# Interface changes in a minibinder against a Rosoideae RNA ligase/cyclic nucleotide phosphodiesterase family protein

Target sequence: MRIPVDEASIAIQNAQRKDTYTVWGIPPVDVVLRIKKLMEALRAEFGGPEIEPHITVVGSVLWRHDDAVKHFVSGCENIEPYLCEVNELVTRKFYYQPVSLLFQPCDWAGHLGGHLGRCNAHMPHLSLLYGNLTDEERKRALEKVKELDDSIASLKFTISRVVLYKTHNEARDQHSWEKIMEYNLRHR

Starting minibinder, 92 residues: MTVEDYLFESFEQAIELAKKEDPEEYKRLKKWYPWFKVMMKLLMKNPTDVPDEKIFEAIKKVDPSATEEEFKKFMAFFQALQKANHTVLLAQ

The target, an RNA ligase/cyclic nucleotide phosphodiesterase family protein, receives the binder's C-terminus in a pocket lined by Thr22, Trp24, Thr56, His125 and Trp177. Nearby, target Phe94, Tyr95 and Tyr96 meet the binder's helices, while target Thr91, Arg92 and Lys93 hydrogen-bond to the binder's central loop, between helices 2 and 3.

All structures here are computed predictions, and outcomes come from scoring their interfaces rather than from measurement. Each mutant is built on and compared with the reference, the best design so far.

## The central loop and surrounding helices

In L43Y+N46Q+A91T, the original Leu43 and Asn46 make backbone hydrogen bonds to target Arg92, and Ala91 sits against target Thr22, Gly59 and Trp177. Predicted binding is far weaker. No reliable complex emerges; threonine may crowd the pocket, although the other changes could also be responsible.

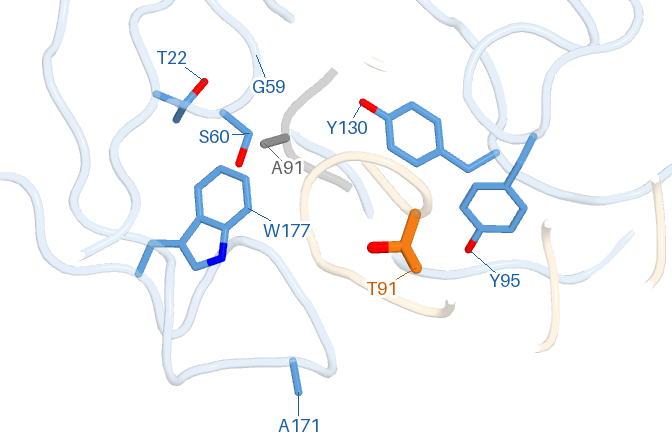
A91T, overlaid on the reference pose near target Thr22, Gly59 and Trp177, with the old side chain gray, the new one orange and target residues blue. In every panel, a dashed line is a polar contact in that particular model; the text follows the consensus of the predictions, so the two can differ.

M44E+P47D+Q79T replaces Met44, which touches target Phe94; Pro47, which rests on target Leu102 and Met123; and Gln79, whose backbone bonds to target Asn132. The mutant is a much poorer predicted binder. Its placement is uncertain, plausibly because carboxylates are costly to bury against nonpolar side chains.

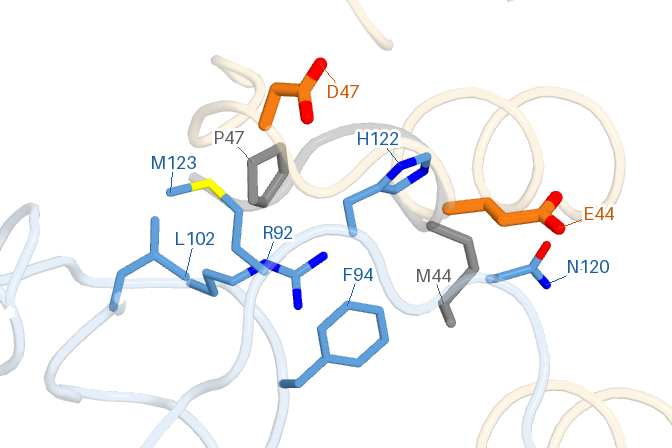
P47D and M44E, overlaid on the reference pose near target Phe94, Leu102 and Met123.

V3Y+Y6L+D49N alters Val3, against target Tyr96; Tyr6, which only grazes the target; and Asp49, which bonds to target Thr91 and forms a salt bridge with target Lys93. The set is predicted to be severely damaging. Loss of the aspartate's charge and added bulk at binder position 3 are both possible causes, with no dependable structure to separate them.

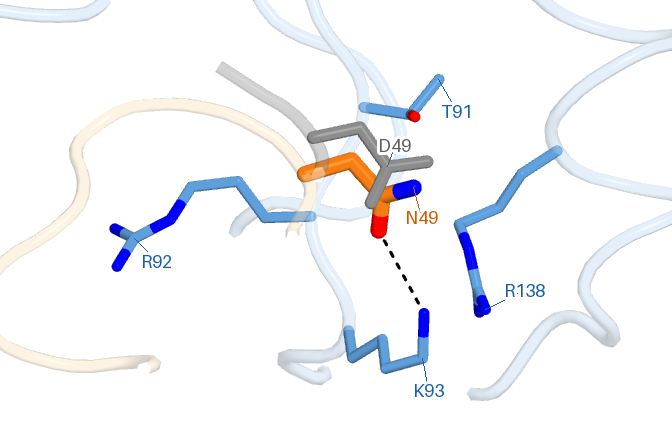
D49N beside target Thr91, Arg92, Lys93 and Arg138.

M1G+P47Y+T87Y changes the peripheral Met1, Pro47 on target Leu102 and Met123, and Thr87 on target Ala171. This mutant is inferior by the score. Binder Tyr47 keeps the proline's nonpolar partners and bonds to the backbone of target His122, Tyr87 meets target Arg172, and binder Gln92 trades a hydrogen bond with target His125 for one with His54. The new contacts may not repay the loss of proline's rigidity or the disturbance in the pocket.

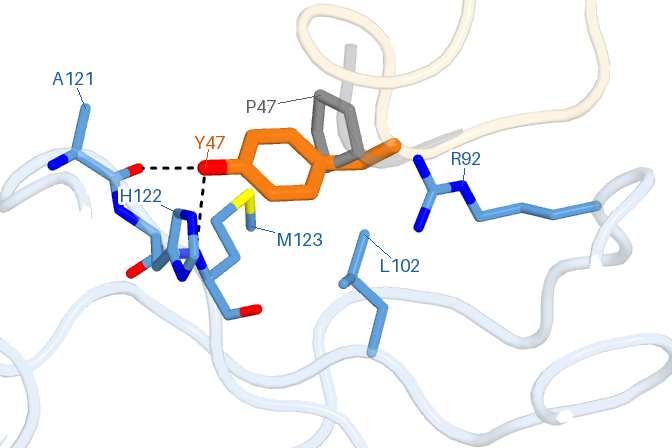
P47Y with target Leu102, His122 and Met123.

## Helix 4, helix 1 and the pocket

Y6L+Q13A+V88Y involves residues with little contact: Tyr6 and Val88 brush target Ser60, and Gln13 has no consistent partner. The mutant is a better predicted binder and becomes the reference. Tyr88 now lies against target Ser60 and binder Val3 gains target Phe94, while Leu6 and Ala13 make no lasting contact. The aromatic ring probably covers surface that valine cannot reach, though its effect is not isolated.

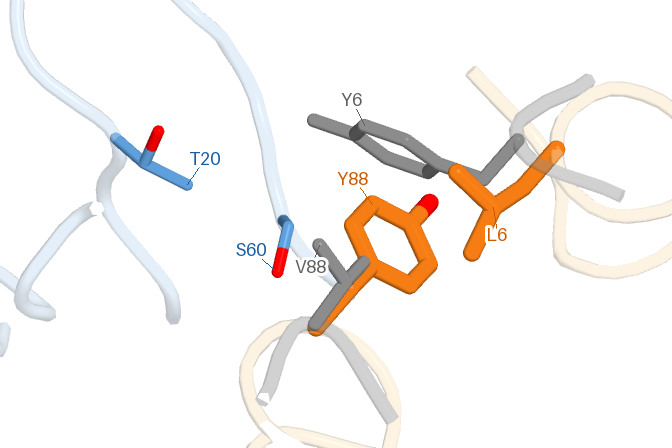
V88Y and Y6L near target Thr20 and Ser60.

L43Q+L90I+A91Y replaces Leu43 on target Phe94, Leu90 among target Pro49, Ile51, Tyr95 and Trp177, and Ala91 against target Thr22 and Trp177. The combination is expected to reduce affinity sharply. The binder cannot be placed with confidence; tyrosine may be too large for the alanine's space, and glutamine is a less hydrophobic partner for target Phe94.

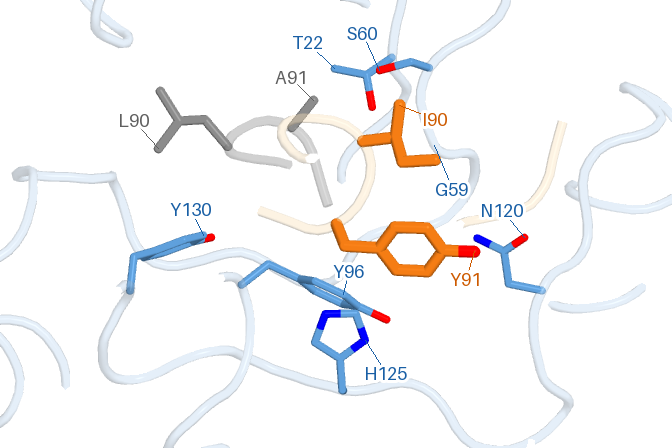
A91Y and L90I, overlaid on the reference pose near target Thr22, Tyr96, His125 and Tyr130.

In A14V+Q79D+H86A, the outgoing Ala14 has no regular contact, Gln79 lies against target Asn132, and His86 leans on target Tyr95. Predicted binding is stronger, and all three changes are carried forward. Val14 reaches target Ala8 and Ile12, and binder Leu17 meets target Ile3, while Asp79 and Ala86 keep their predecessors' partners. Binder Asp49 gains target Arg138 but loses its salt bridge to Lys93. The added hydrophobic contact may outweigh that loss, a lost bond from binder Gln82 to target Lys93, and the approach of binder Arg28 to the like-charged target Arg2.

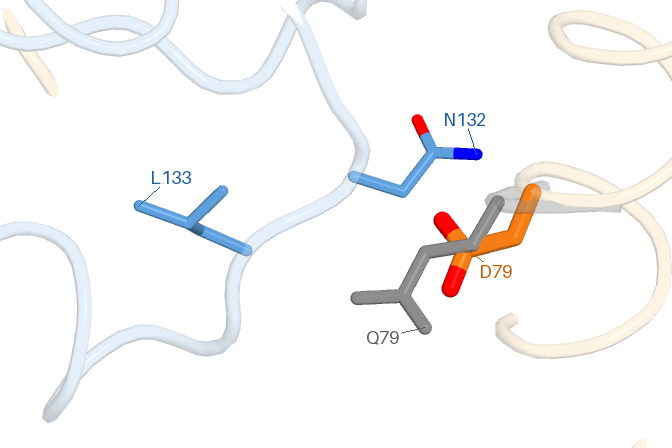
Q79D beside target Asn132 and Leu133.

T48E+Q82V+Y88S changes the lightly engaged Thr48; Gln82, against target Phe94 and Tyr95; and Tyr88, which in this reference bonds to the backbone of target Gln16 and Lys18. The mutant is far inferior by the score. It has no well-defined binding mode, perhaps because serine lacks tyrosine's reach and valine cannot reproduce glutamine's hydrogen bond to the target Tyr95 backbone.

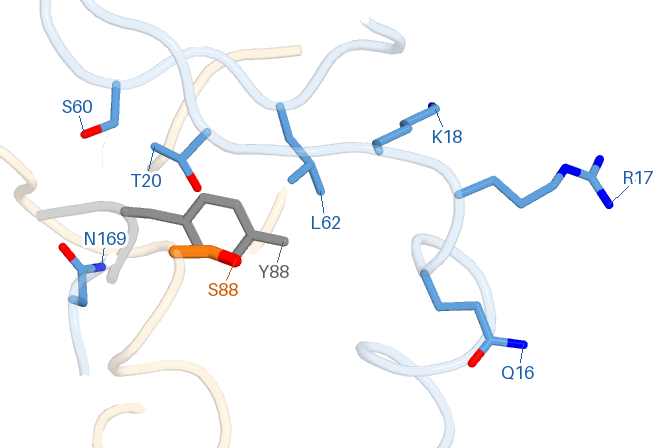
Y88S with target Gln16, Lys18, Thr20 and Ser60.

D49W+T87E+L89F replaces Asp49, now paired with target Arg138; Thr87, bonded to the backbone of target Asn169 and Ala171; and Leu89, on target Tyr95 and Tyr96. Predicted binding is much weaker. The modelled complex is unreliable, but losing compact polar contacts while enlarging all three side chains is a plausible cause.

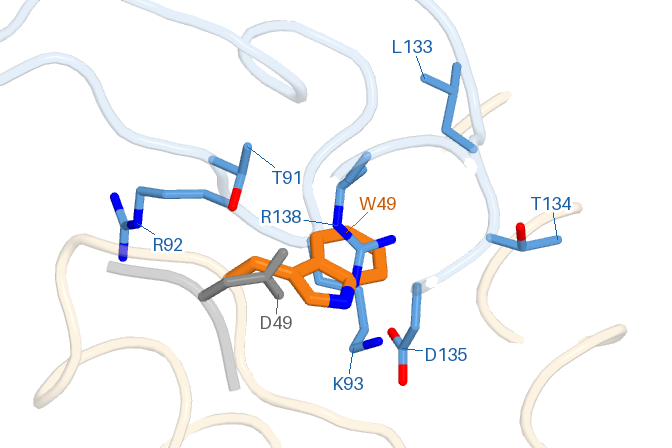
D49W, overlaid on the reference pose near target Thr91, Asp135 and Arg138.

M1Q+L17Q+Y88H alters the marginal Met1, Leu17 on target Ile3, and Tyr88 against target Gln16, Thr20 and Ser60. The result is a poorer predicted binder. Neither glutamine holds a contact, His88 only skims the surface, and binder Val14 loses target Ala8 and Ile12. Histidine is probably too short to make tyrosine's hydrogen bonds, and the polar Gln17 may loosen helix 1 from the target.

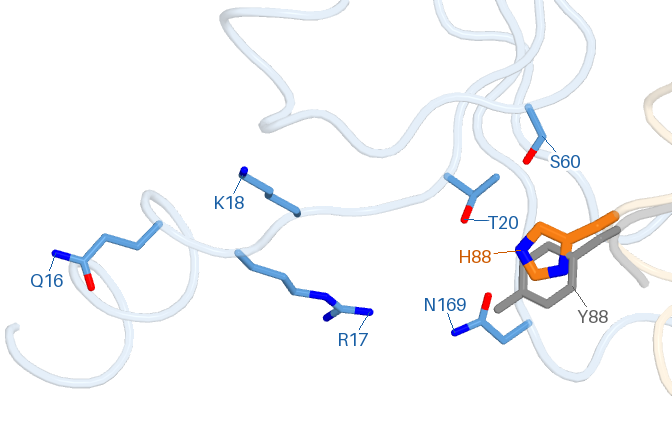
Y88H near target Gln16, Thr20, Ser60 and Asn169.

In N46D+F78W+A91N, the original Asn46 bonds through its backbone to target Arg92, Phe78 lightly touches target Lys93 and Phe94, and Ala91 occupies the pocket. These changes are predicted to be highly damaging. No trustworthy arrangement results, as with the earlier mutants that enlarge binder Ala91, which suggests that space there is tight.

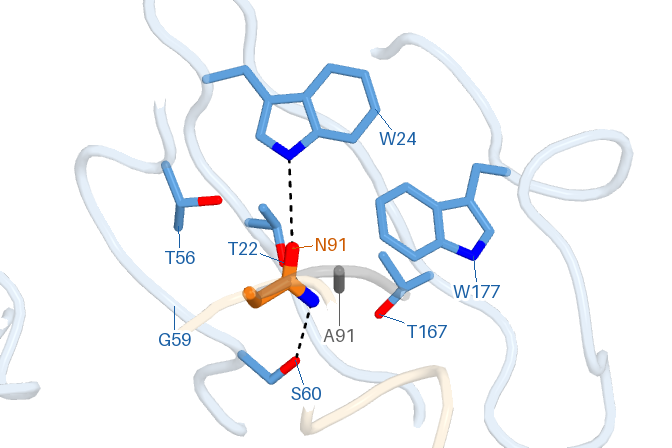
A91N among target Thr22, Trp24, Thr56 and Trp177.

E21Y+L90Q+A91V changes Glu21 on target Ile3, Leu90 among target Ile51, Tyr95, Tyr130 and Trp177, and Ala91 beside target Thr22. Affinity is expected to fall steeply. The binder's position is unresolved; even valine may overfill the pocket, and glutamine brings an amide into a largely aromatic cluster.

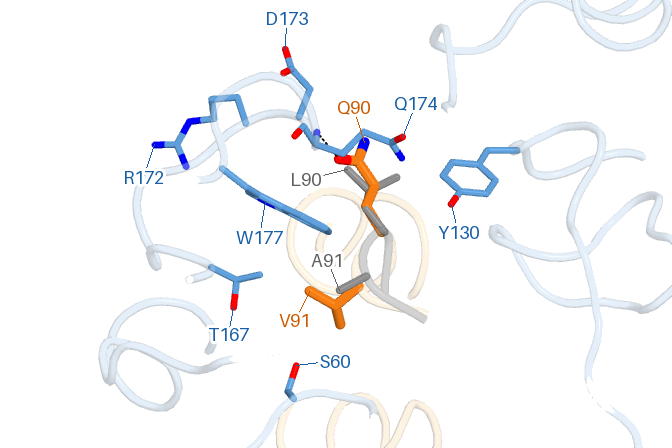
L90Q and A91V near target Ser60, Tyr130 and Trp177.

## The target's N-terminal segment and other flanking contacts

E25Q+V50I+A86N replaces Glu25, at the edge of target Ile3; Val50, whose backbone bonds to target Lys93; and Ala86, on target Tyr95. By the score, the mutant is greatly inferior. Gln25 gains packing and a hydrogen bond with target Ile3, and Ile50 and Asn86 keep the old contacts, so local interactions do not explain the drop. It may reflect losses elsewhere, as binder Val3 leaves target Phe94 and binder Tyr88 leaves target Gln16.

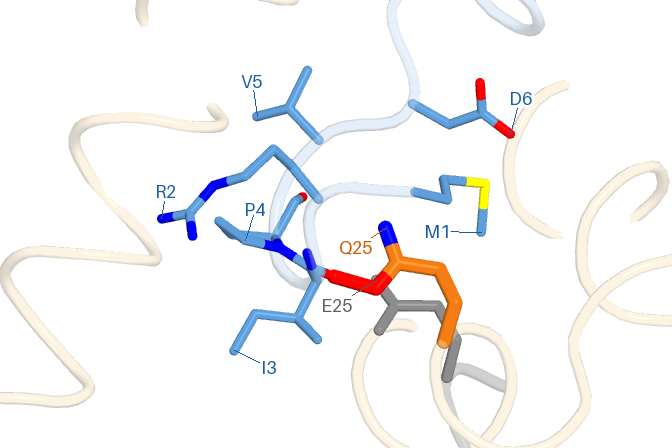
E25Q beside target Arg2, Ile3 and Pro4.

V14F+D22I+N85F alters Val14 on target Ala8 and Ile12, Asp22, which bonds to the target Ile3 backbone, and Asn85, which bonds to target Gln16. This is a far poorer predicted binder, with no credible docking. Nonpolar replacements cannot make those side-chain hydrogen bonds, and phenylalanine may be too bulky where valine fits.

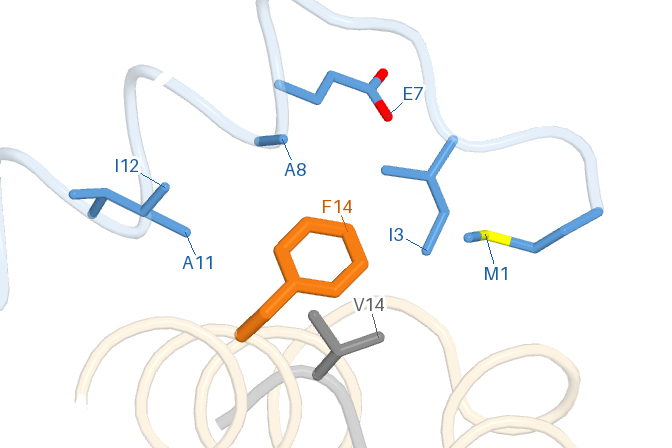
V14F with target Ile3, Ala8, Ala11 and Ile12.

V3N+D49N+I55W changes Val3 on target Phe94 and Tyr96, Asp49 at target Thr91 and Arg138, and Ile55 against target Lys93. The set is expected to reduce affinity greatly. New contacts cannot be assigned reliably. Every mutant lacking binder Asp49 fares badly, hinting that its charge matters, although a polar Asn3 or bulky Trp55 could also be at fault.

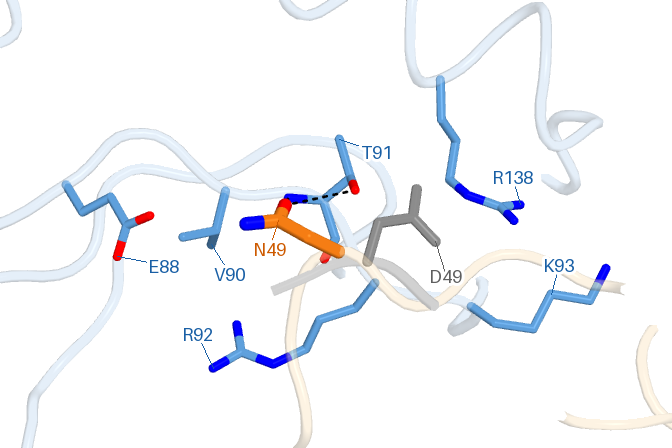
D49N near target Val90, Thr91, Lys93 and Arg138.

In L17Q+K83R+N85T, the outgoing Leu17 contacts target Ile3, Lys83 grazes target Asn132, and Asn85 bonds to target Gln16. Predicted binding is far weaker. The binder shifts: Gln17 and Thr85 lack stable partners, Arg83 stays marginal, and binder Val3 loses target Phe94. Binder Asp49 and Gln82 regain their bonds to target Lys93, evidently without compensating. Binder Val14 detaches in both mutants containing L17Q, suggesting that the leucine helps anchor helix 1.

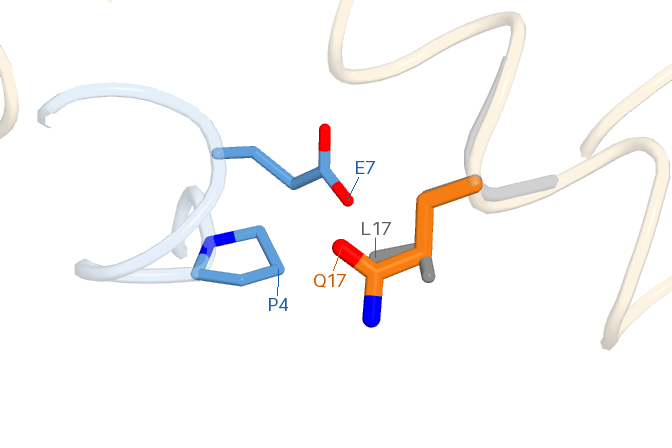
L17Q near target Pro4 and Glu7, with the reference binder overlaid on the new pose.

## The interface as a whole

The best design carries Y6L+Q13A+A14V+Q79D+H86A+V88Y. It is a far better predicted binder than the starting design, and its interface is modelled with confidence.

Final sequence: MTVEDLLFESFEAVIELAKKEDPEEYKRLKKWYPWFKVMMKLLMKNPTDVPDEKIFEAIKKVDPSATEEEFKKFMAFFDALQKANATYLLAQ

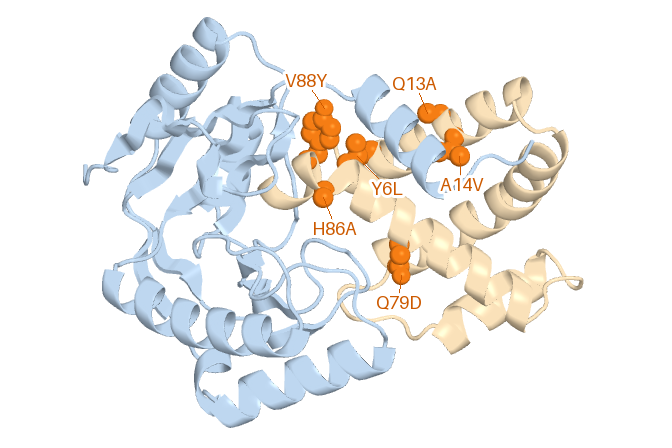
The final complex, with the target pale blue, the binder pale orange and side chains that differ from the start as orange spheres.

Because every mutant combines changes, preferences at single positions are inferences. At the pocket, the predictions favor a small residue at binder position 91, flanked by hydrophobic Leu90 and hydrogen-bonding Gln92. At binder position 88 they favor tyrosine, which both covers target Ser60 and reaches the backbone of target Gln16 and Lys18.

Around target Phe94, Tyr95 and Tyr96, the favored designs keep the binder's nonpolar Val3, Leu43, Met44 and Leu89, together with the hydrogen bond from Gln82. The target's N-terminal segment appears to suit moderate aliphatic side chains, as in binder Val14 and Leu17, supported by polar Asp22 and Asn85. In the binder's central loop, the predictions favor retaining Pro47 and a negative charge at position 49, near target Arg138.

They disfavor enlarging binder Ala91, shortening Tyr88, placing polar or charged groups on the target's hydrophobic patches, and exchanging compact hydrogen-bonding residues for bulky nonpolar ones.